# A nanobody against a Bacteroidota Holliday junction resolvase

The target is a Holliday junction resolvase from Bacteroidota, a type of enzyme that cuts four-way DNA junctions. The site is largely helical, with adjoining strands and loops, and mixes hydrophobic and polar side chains.

Target sequence: MEIKSKITLVLYPNTFGVGYVICENAQSIIDYGLKKVRPLTVQKYVDKIRWLYEFSKPDVVILRDYRNDDYKVSKRTQKVLNELQSLAGALNLNVYSYSRLQIKDVFSEFKASTKYEIAKQLTTWYPQLRSKMPSYRKSYMAESYHMGVFDAFALAIVHFYLTE

Starting nanobody: QVQLVESGGGLVQAGGSLRLSCTASGYTFSIFAMAWYRQAPGKERELVAAIDASGATDYADSVKGRFTISRDNTKNTVSLQMDSLKPEDTAVYYCNAFVWNSSSRRLELFWGQGTQVTVSS

Here is the predicted structure of the unmutated complex.
């Protein structure tokens, strides 16, 4: 009998698709990236995530908790997150969810509060992310294509920092 | 529990040098990252320098070219070489360590007690 490593899949849907991280733990990243979703429909998001479930065969899934955020998440994103939780439940996966406020709270320990600052902090821990680092942007500029990857990594850090 | 032991602070004249050291010890863990922060009176704590498990470094703009962070992987020790010190570098310097605890499968953050660095003109 072989002892199998626990596989964690982190998912962060955004307007480009789904940012993801597949890892055994905070130090052992198996894969990460953004799965582009087009057209932007709930079903197309679910299709991409089902593929990720099948590909990674996770024991644990980490999602964004949109209900306790300081701003409203779009109806499409809410539906996507609800469907992803339902799918994980149907597959008997352990599911954890964390809000954007929890991400900000954890990263305040490192004096990082904006998405850009959090991404910068992540590159000090994960040098492989430096090539995806977004350019500095004023608050009214469109979000970078790769920010979803950083958001997924931020969720992973929060999970491993907060969960007993 | 991880313990951080800091050394190397003190009083130095402007233009001088100091070397801070911080060693992480305790039960089984691996260092995810170590960093130095500083806090001057009336100011917020700010990042000075960080180094991760791979040896990649990052620095605050105000110290680039003058400070060097380094790590001894065999002893879980991080050092901060501070050259060309200025009065505005006067602060309490804090080491922290972000560690992976393999027993609990958790990330844990520990802070040192701080060491005073004073740069006189």

All structures and binding outcomes here are computed, not measured. Numbering runs sequentially along each chain, without an antibody scheme. Mutations are always in the binder, and each variant is built from and compared with the best design so far.

## The hydrophobic patch and its rim

How would you categorise Thr57→Ser + Leu109→Ile: predicted to raise affinity, reduce it or leave it unchanged?

To reduce it, sharply. In the starting design, CDR2's Thr57 only grazes the target's Arg130, while CDR3's Leu109 rests against the target's Phe110. The variant has no reliable docked arrangement. Isoleucine branches closer to the backbone and may fit that ring less well, though either mutation could be responsible.

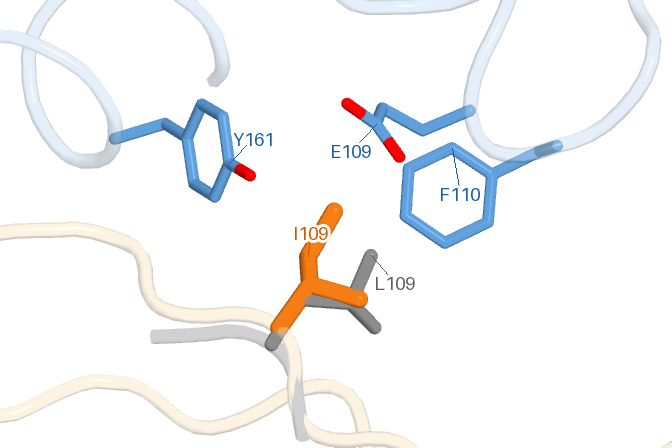
Leu109→Ile overlaid on the earlier pose near target Glu109, Phe110 and Tyr161, with the old side chain gray, the new one orange and target residues blue. Throughout, dashed lines are the polar contacts of just the one model drawn; only those that persist from model to model count as bonds in the text.

Is Phe32→Thr + Arg105→Tyr predicted to make a weaker or stronger partner?

Much weaker, it appears. CDR1's Phe32 nestles among the target's Ala26, Gln27, Trp125, Tyr126 and Ile157, and CDR3's Arg105 hydrogen-bonds to the backbone of target Glu24. No convincing complex forms after the change. Threonine is probably too small for the ring's place, and tyrosine may not reproduce arginine's bond.

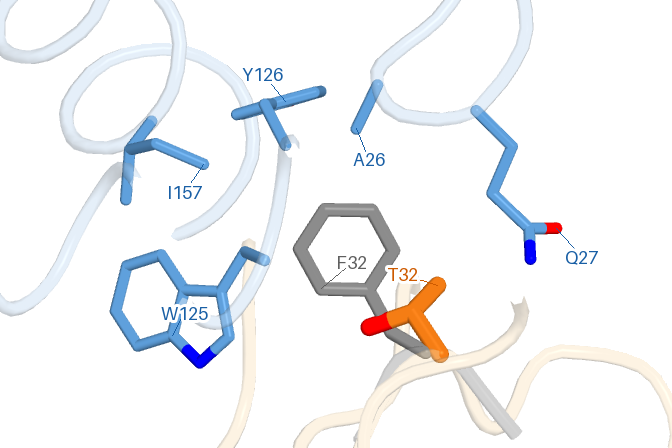
Phe32→Thr overlaid on the earlier pose, among target Ala26, Gln27, Trp125, Tyr126 and Ile157.

Could you tell me whether Ser30→Thr + Trp100→Tyr improves predicted affinity?

No, it drops steeply. CDR1's Ser30 hydrogen-bonds to target Gln27, and CDR3's Trp100 lies against target Asn25, Ala26, Gln27 and Phe160. The variant cannot be placed with confidence. Threonine keeps a hydroxyl, so tyrosine's different shape and polar tip are the likelier trouble.

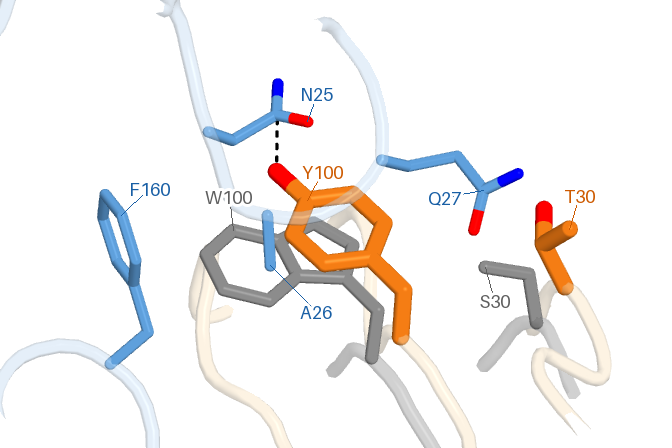
Trp100→Tyr and Ser30→Thr with target Asn25, Ala26, Gln27 and Phe160.

Should Phe98→Leu + Arg106→Leu count as enhancing, reducing or neutral for modelled affinity?

Strongly reducing. In CDR3, Phe98 meets the target's Phe110, Trp125, Ile157 and Tyr161, while Arg106 touches target Thr163 and Glu164 and bonds to the former's backbone. The variant lacks a dependable binding mode. Leucine offers neither a flat ring for the aromatic cluster nor a side-chain hydrogen-bond donor, and both losses may matter.

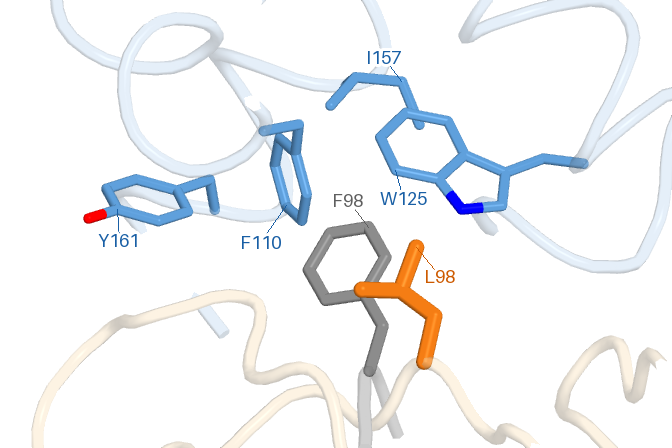
Phe98→Leu beside target Phe110, Trp125, Ile157 and Tyr161.

Would you expect weaker or stronger binding from Ser30→Asn + Leu107→Ile?

Far weaker, by prediction. Ser30 supplies the bond to target Gln27. CDR3's Leu107 fits against target Ala26, Ile157, Phe160 and Tyr161, with a backbone-to-backbone hydrogen bond to Phe160. The mutated binder finds no credible position, perhaps because isoleucine's branching disturbs this close fit, although asparagine may contribute.

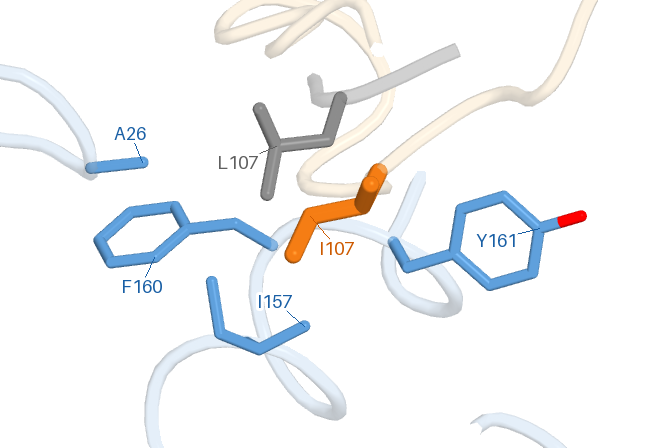
Leu107→Ile overlaid on the earlier pose, beside target Ala26, Ile157, Phe160 and Tyr161.

## Around the target's Gln27 and Trp125

Does Ser30→Thr + Asp52→Asn improve predicted affinity?

Yes, greatly. Thr30 preserves the hydrogen bond to target Gln27. In CDR2, Asp52 lies against target Thr124 and Pro127, whereas Asn52 hydrogen-bonds to the backbone of target Trp125. An amide can donate to a backbone carbonyl, which charged aspartate cannot, so this plausibly helps, though neither mutation is tested alone. Both are carried forward. Tolerance of Thr30 here also points to Tyr100 in the earlier loss.

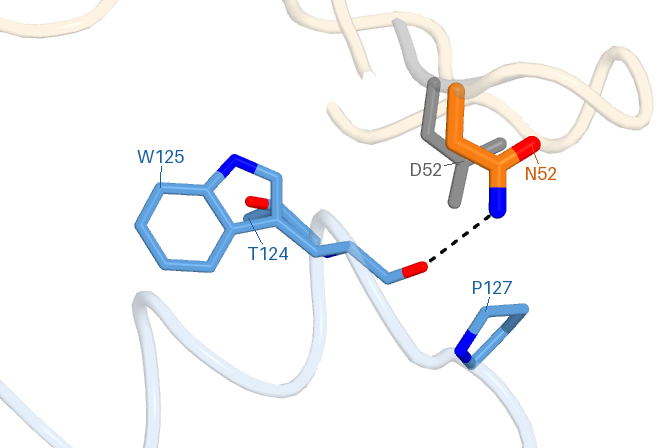
Asp52→Asn beside target Thr124, Trp125 and Pro127.

Is Ala56→Phe + Trp100→Met affinity-enhancing, affinity-reducing or neutral in the model?

Affinity-enhancing. CDR2's Phe56 touches target Pro127 as alanine does, presumably offering more surface. Met100 keeps tryptophan's contacts with target Asn25 and Gln27 but gives up Phe160. Elsewhere, the binder's Arg105 gains packing and a backbone hydrogen bond with target Lys6, despite their like charges. Thr30 loses its bond to target Gln27, and Arg106 its packing on target Thr163. Credit cannot be divided, and both mutations join the best design so far.

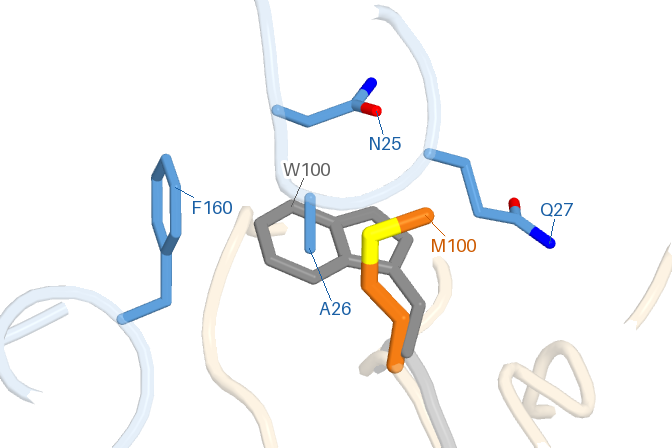
Trp100→Met beside target Asn25, Ala26, Gln27 and Phe160.

Is the Phe32→Trp + Phe56→Tyr variant a weaker or stronger predicted partner?

Considerably weaker. Phe32 sits among five target residues, including Trp125 and Tyr126, and Phe56 covers target Pro127. With both rings altered, no trustworthy complex emerges. Tryptophan may be too bulky for so surrounded a position, although tyrosine's added hydroxyl cannot be excluded.

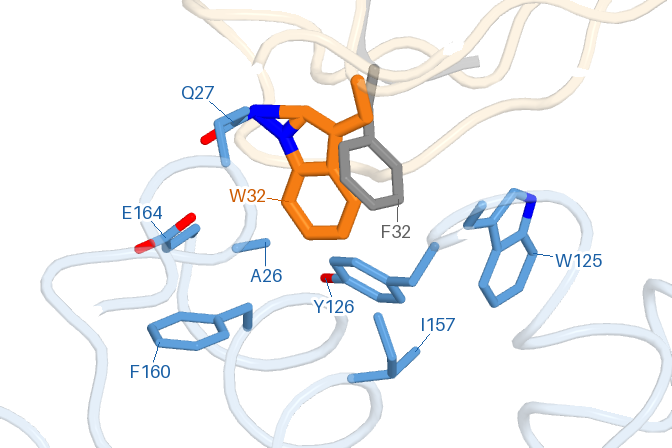
Phe32→Trp among target Ala26, Gln27, Trp125, Tyr126, Ile157, Phe160 and Glu164.

Can you say whether Thr30→Glu + Ala33→Tyr raises computed affinity?

No, it falls. Glu30, like Thr30 at this stage, merely brushes target Gln27. CDR1's Ala33 hardly reaches target Trp125, whereas Tyr33 presses against Phe110, Thr124 and Trp125. The binder's Glu44 gains a salt bridge to target Lys111, and Asn52 a bond to the backbone of target Thr124, but Arg45 and Asp58 lose their packing on those respective residues. The larger ring may shift the binder, though the contacts do not clearly explain the decline.

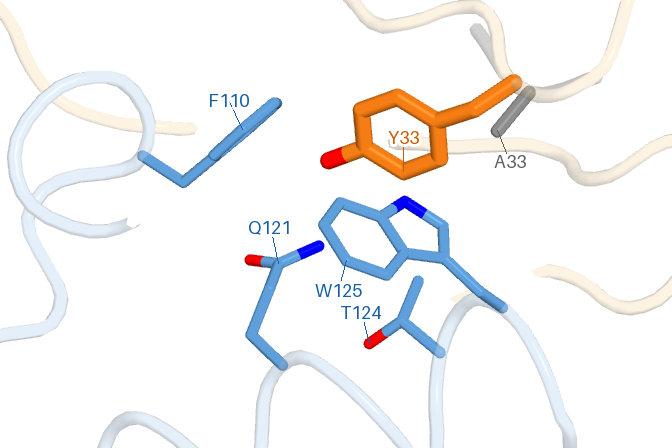
Ala33→Tyr beside target Phe110, Gln121, Thr124 and Trp125.

Where does Phe32→Arg + Asp58→Thr fall: predicted gain, loss or no change?

A large loss. Phe32 occupies its mostly hydrophobic niche, and CDR2's Asp58 leans on target Thr124. The variant has no well-defined pose. Placing a charge among the target's Trp125, Tyr126 and Ile157 is probably costly, though Thr58 may share the blame.

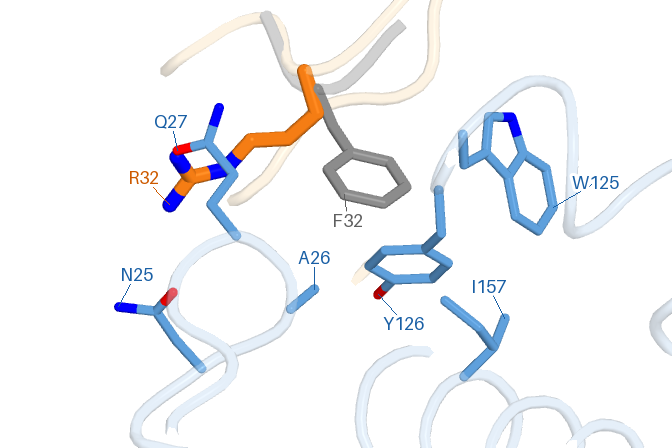
Phe32→Arg overlaid on the earlier pose, among target Asn25, Ala26, Gln27, Trp125, Tyr126 and Ile157.

Does Phe32→Arg + Met100→Gly make a weaker or stronger partner in the model?

Much weaker, it appears, again without a reliable complex. Besides losing the Phe32 ring, the binder loses the side chain touching target Asn25 and Gln27, and glycine may loosen CDR3. Arg32 is common to both of these losses, which strengthens suspicion without isolating it.

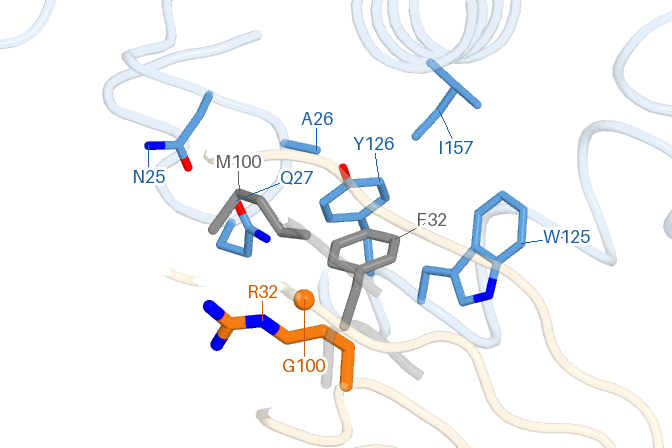
Phe32→Arg and Met100→Gly with target Asn25, Ala26, Gln27, Trp125, Tyr126 and Ile157.

## The CDR2 and CDR3 flanks

Would Asp58→Asn + Leu109→Tyr improve predicted affinity?

No, it drops markedly. Asn58 keeps the contact with target Thr124. Tyr109 reaches target Glu109 and Tyr161 as well as the Phe110 that leucine touches, while the binder's Arg105 loses its bond to the backbone of target Lys6. The contacts explain little of so large a fall. Losing aspartate's charge might matter, since in the starting design it pairs with target Lys120.

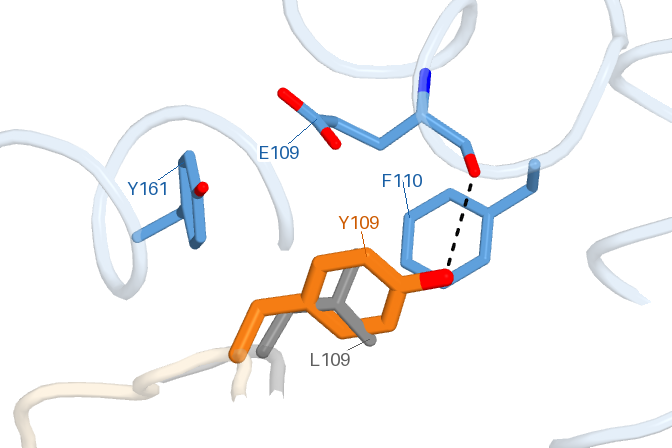
Leu109→Tyr beside target Glu109, Phe110 and Tyr161.

How would you classify the predicted effect of Asp58→Lys + Arg106→Asn on affinity?

Strongly affinity-reducing. Asp58 touches target Thr124, and Arg106 now lies against target Glu164 and bonds to its backbone. The variant does not dock convincingly. Lysine may be repelled by the target's nearby Lys120, and asparagine may be too short to replace arginine.

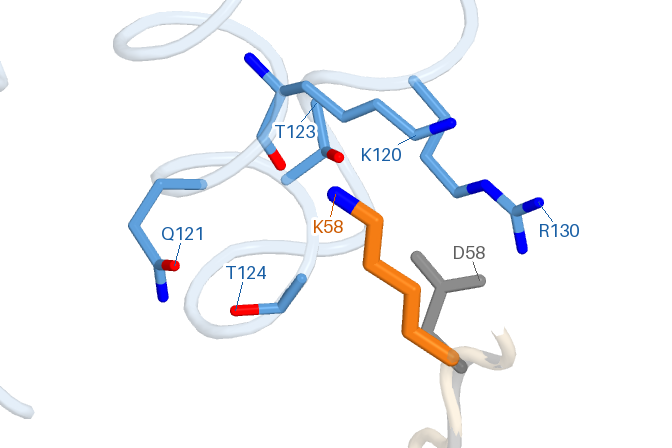
Asp58→Lys overlaid on the earlier pose, near target Lys120, Gln121, Thr123, Thr124 and Arg130.

Is Ile31→Leu + Asn52→Arg expected to bind more weakly or more strongly?

Far more weakly, by prediction. CDR1's Ile31 bonds through its backbone to target Gln27, and Asn52 touches target Trp125 and bonds to its backbone. No dependable arrangement survives. Leucine could in principle keep a backbone bond, so the long, charged arginine is the more plausible obstacle.

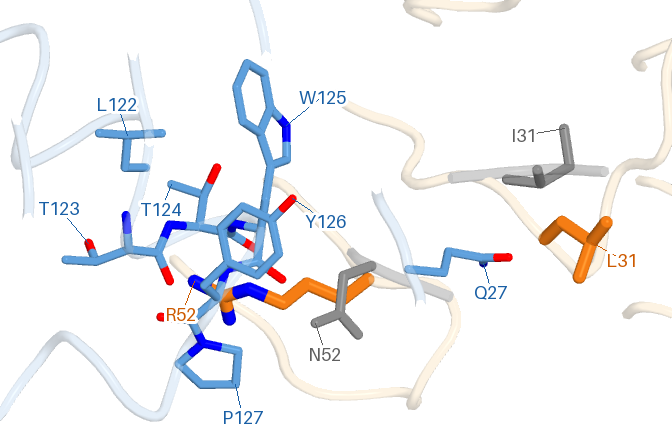
Asn52→Arg and Ile31→Leu overlaid on the earlier pose, with target Gln27 and Leu122 through Pro127.

Could you tell me whether Phe56→Tyr + Arg105→Asn improves modelled affinity?

No, it declines. Tyr56 keeps target Pro127, adds Thr124 and hydrogen-bonds to Arg130. Asn105 retains the bond to the backbone of target Glu24 and packing on Asn25, Phe160 and Glu164, but loses arginine's bonds to Lys6 and Thr8 and its salt bridge with Glu164. The binder's Arg45 also leaves target Lys111. These losses probably outweigh tyrosine's gains. Because Tyr56 still permits docking here, Trp32 looks the likelier cause of the earlier lost pose.

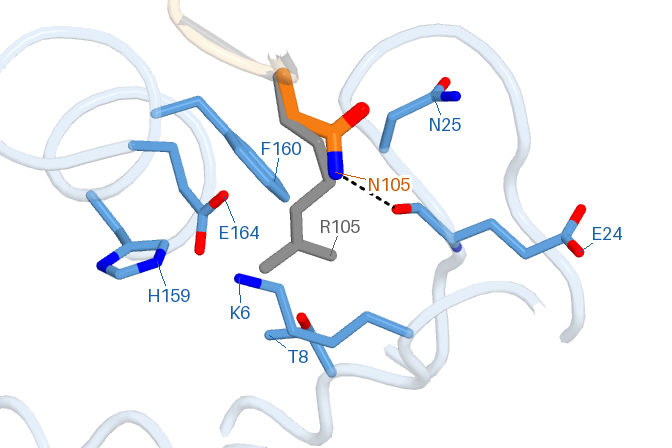
Arg105→Asn beside target Lys6, Thr8, Glu24, Asn25, His159, Phe160 and Glu164.

## What the target wants

The best design overall carries Ser30→Thr + Asp52→Asn + Ala56→Phe + Trp100→Met. It is predicted to bind far better than the start, with a confidently modelled interface.

Final nanobody: QVQLVESGGGLVQAGGSLRLSCTASGYTFTIFAMAWYRQAPGKERELVAAINASGFTDYADSVKGRFTISRDNTKNTVSLQMDSLKPEDTAVYYCNAFVMNSSSRRLELFWGQGTQVTVSS

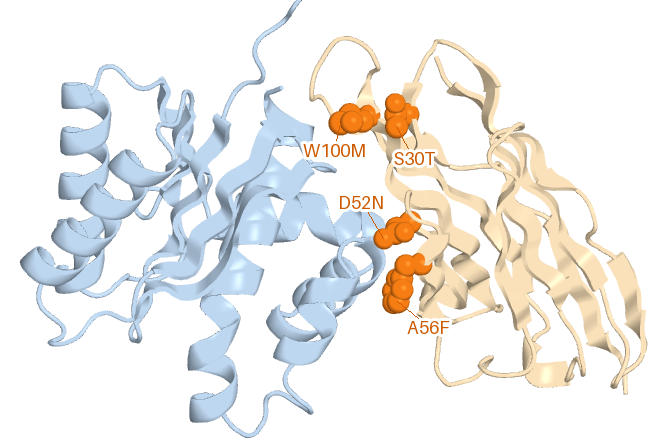
The final complex, with the target pale blue, the binder pale orange and side chains that differ from the start as orange spheres.

Mutations always come in pairs here, so preferences at single positions are inferences. The predictions favor a hydrophobic core of binder Phe32, Phe98, Leu107 and Leu109, fitted against the target's Phe110, Trp125, Ile157, Phe160 and Tyr161. Shape seems important, since even leucine-to-isoleucine variants fare badly.

Around that core, they favor a compact hydrogen-bond donor at binder position 52 for the backbone of target Trp125, phenylalanine at 56 over target Pro127, and flexible methionine at 100 beside target Asn25 and Gln27. They also favor keeping the binder's Asp58 beside target Thr124, and its long Arg105 and Arg106 near target Glu164.

They disfavor a smaller, larger or charged residue at binder position 32, positive charge at 52 or 58, and tyrosine or glycine at 100. Bulk added just to gain contacts is also best avoided, as the variants with tyrosine at 33 or 109 make new contacts yet are predicted to bind less well.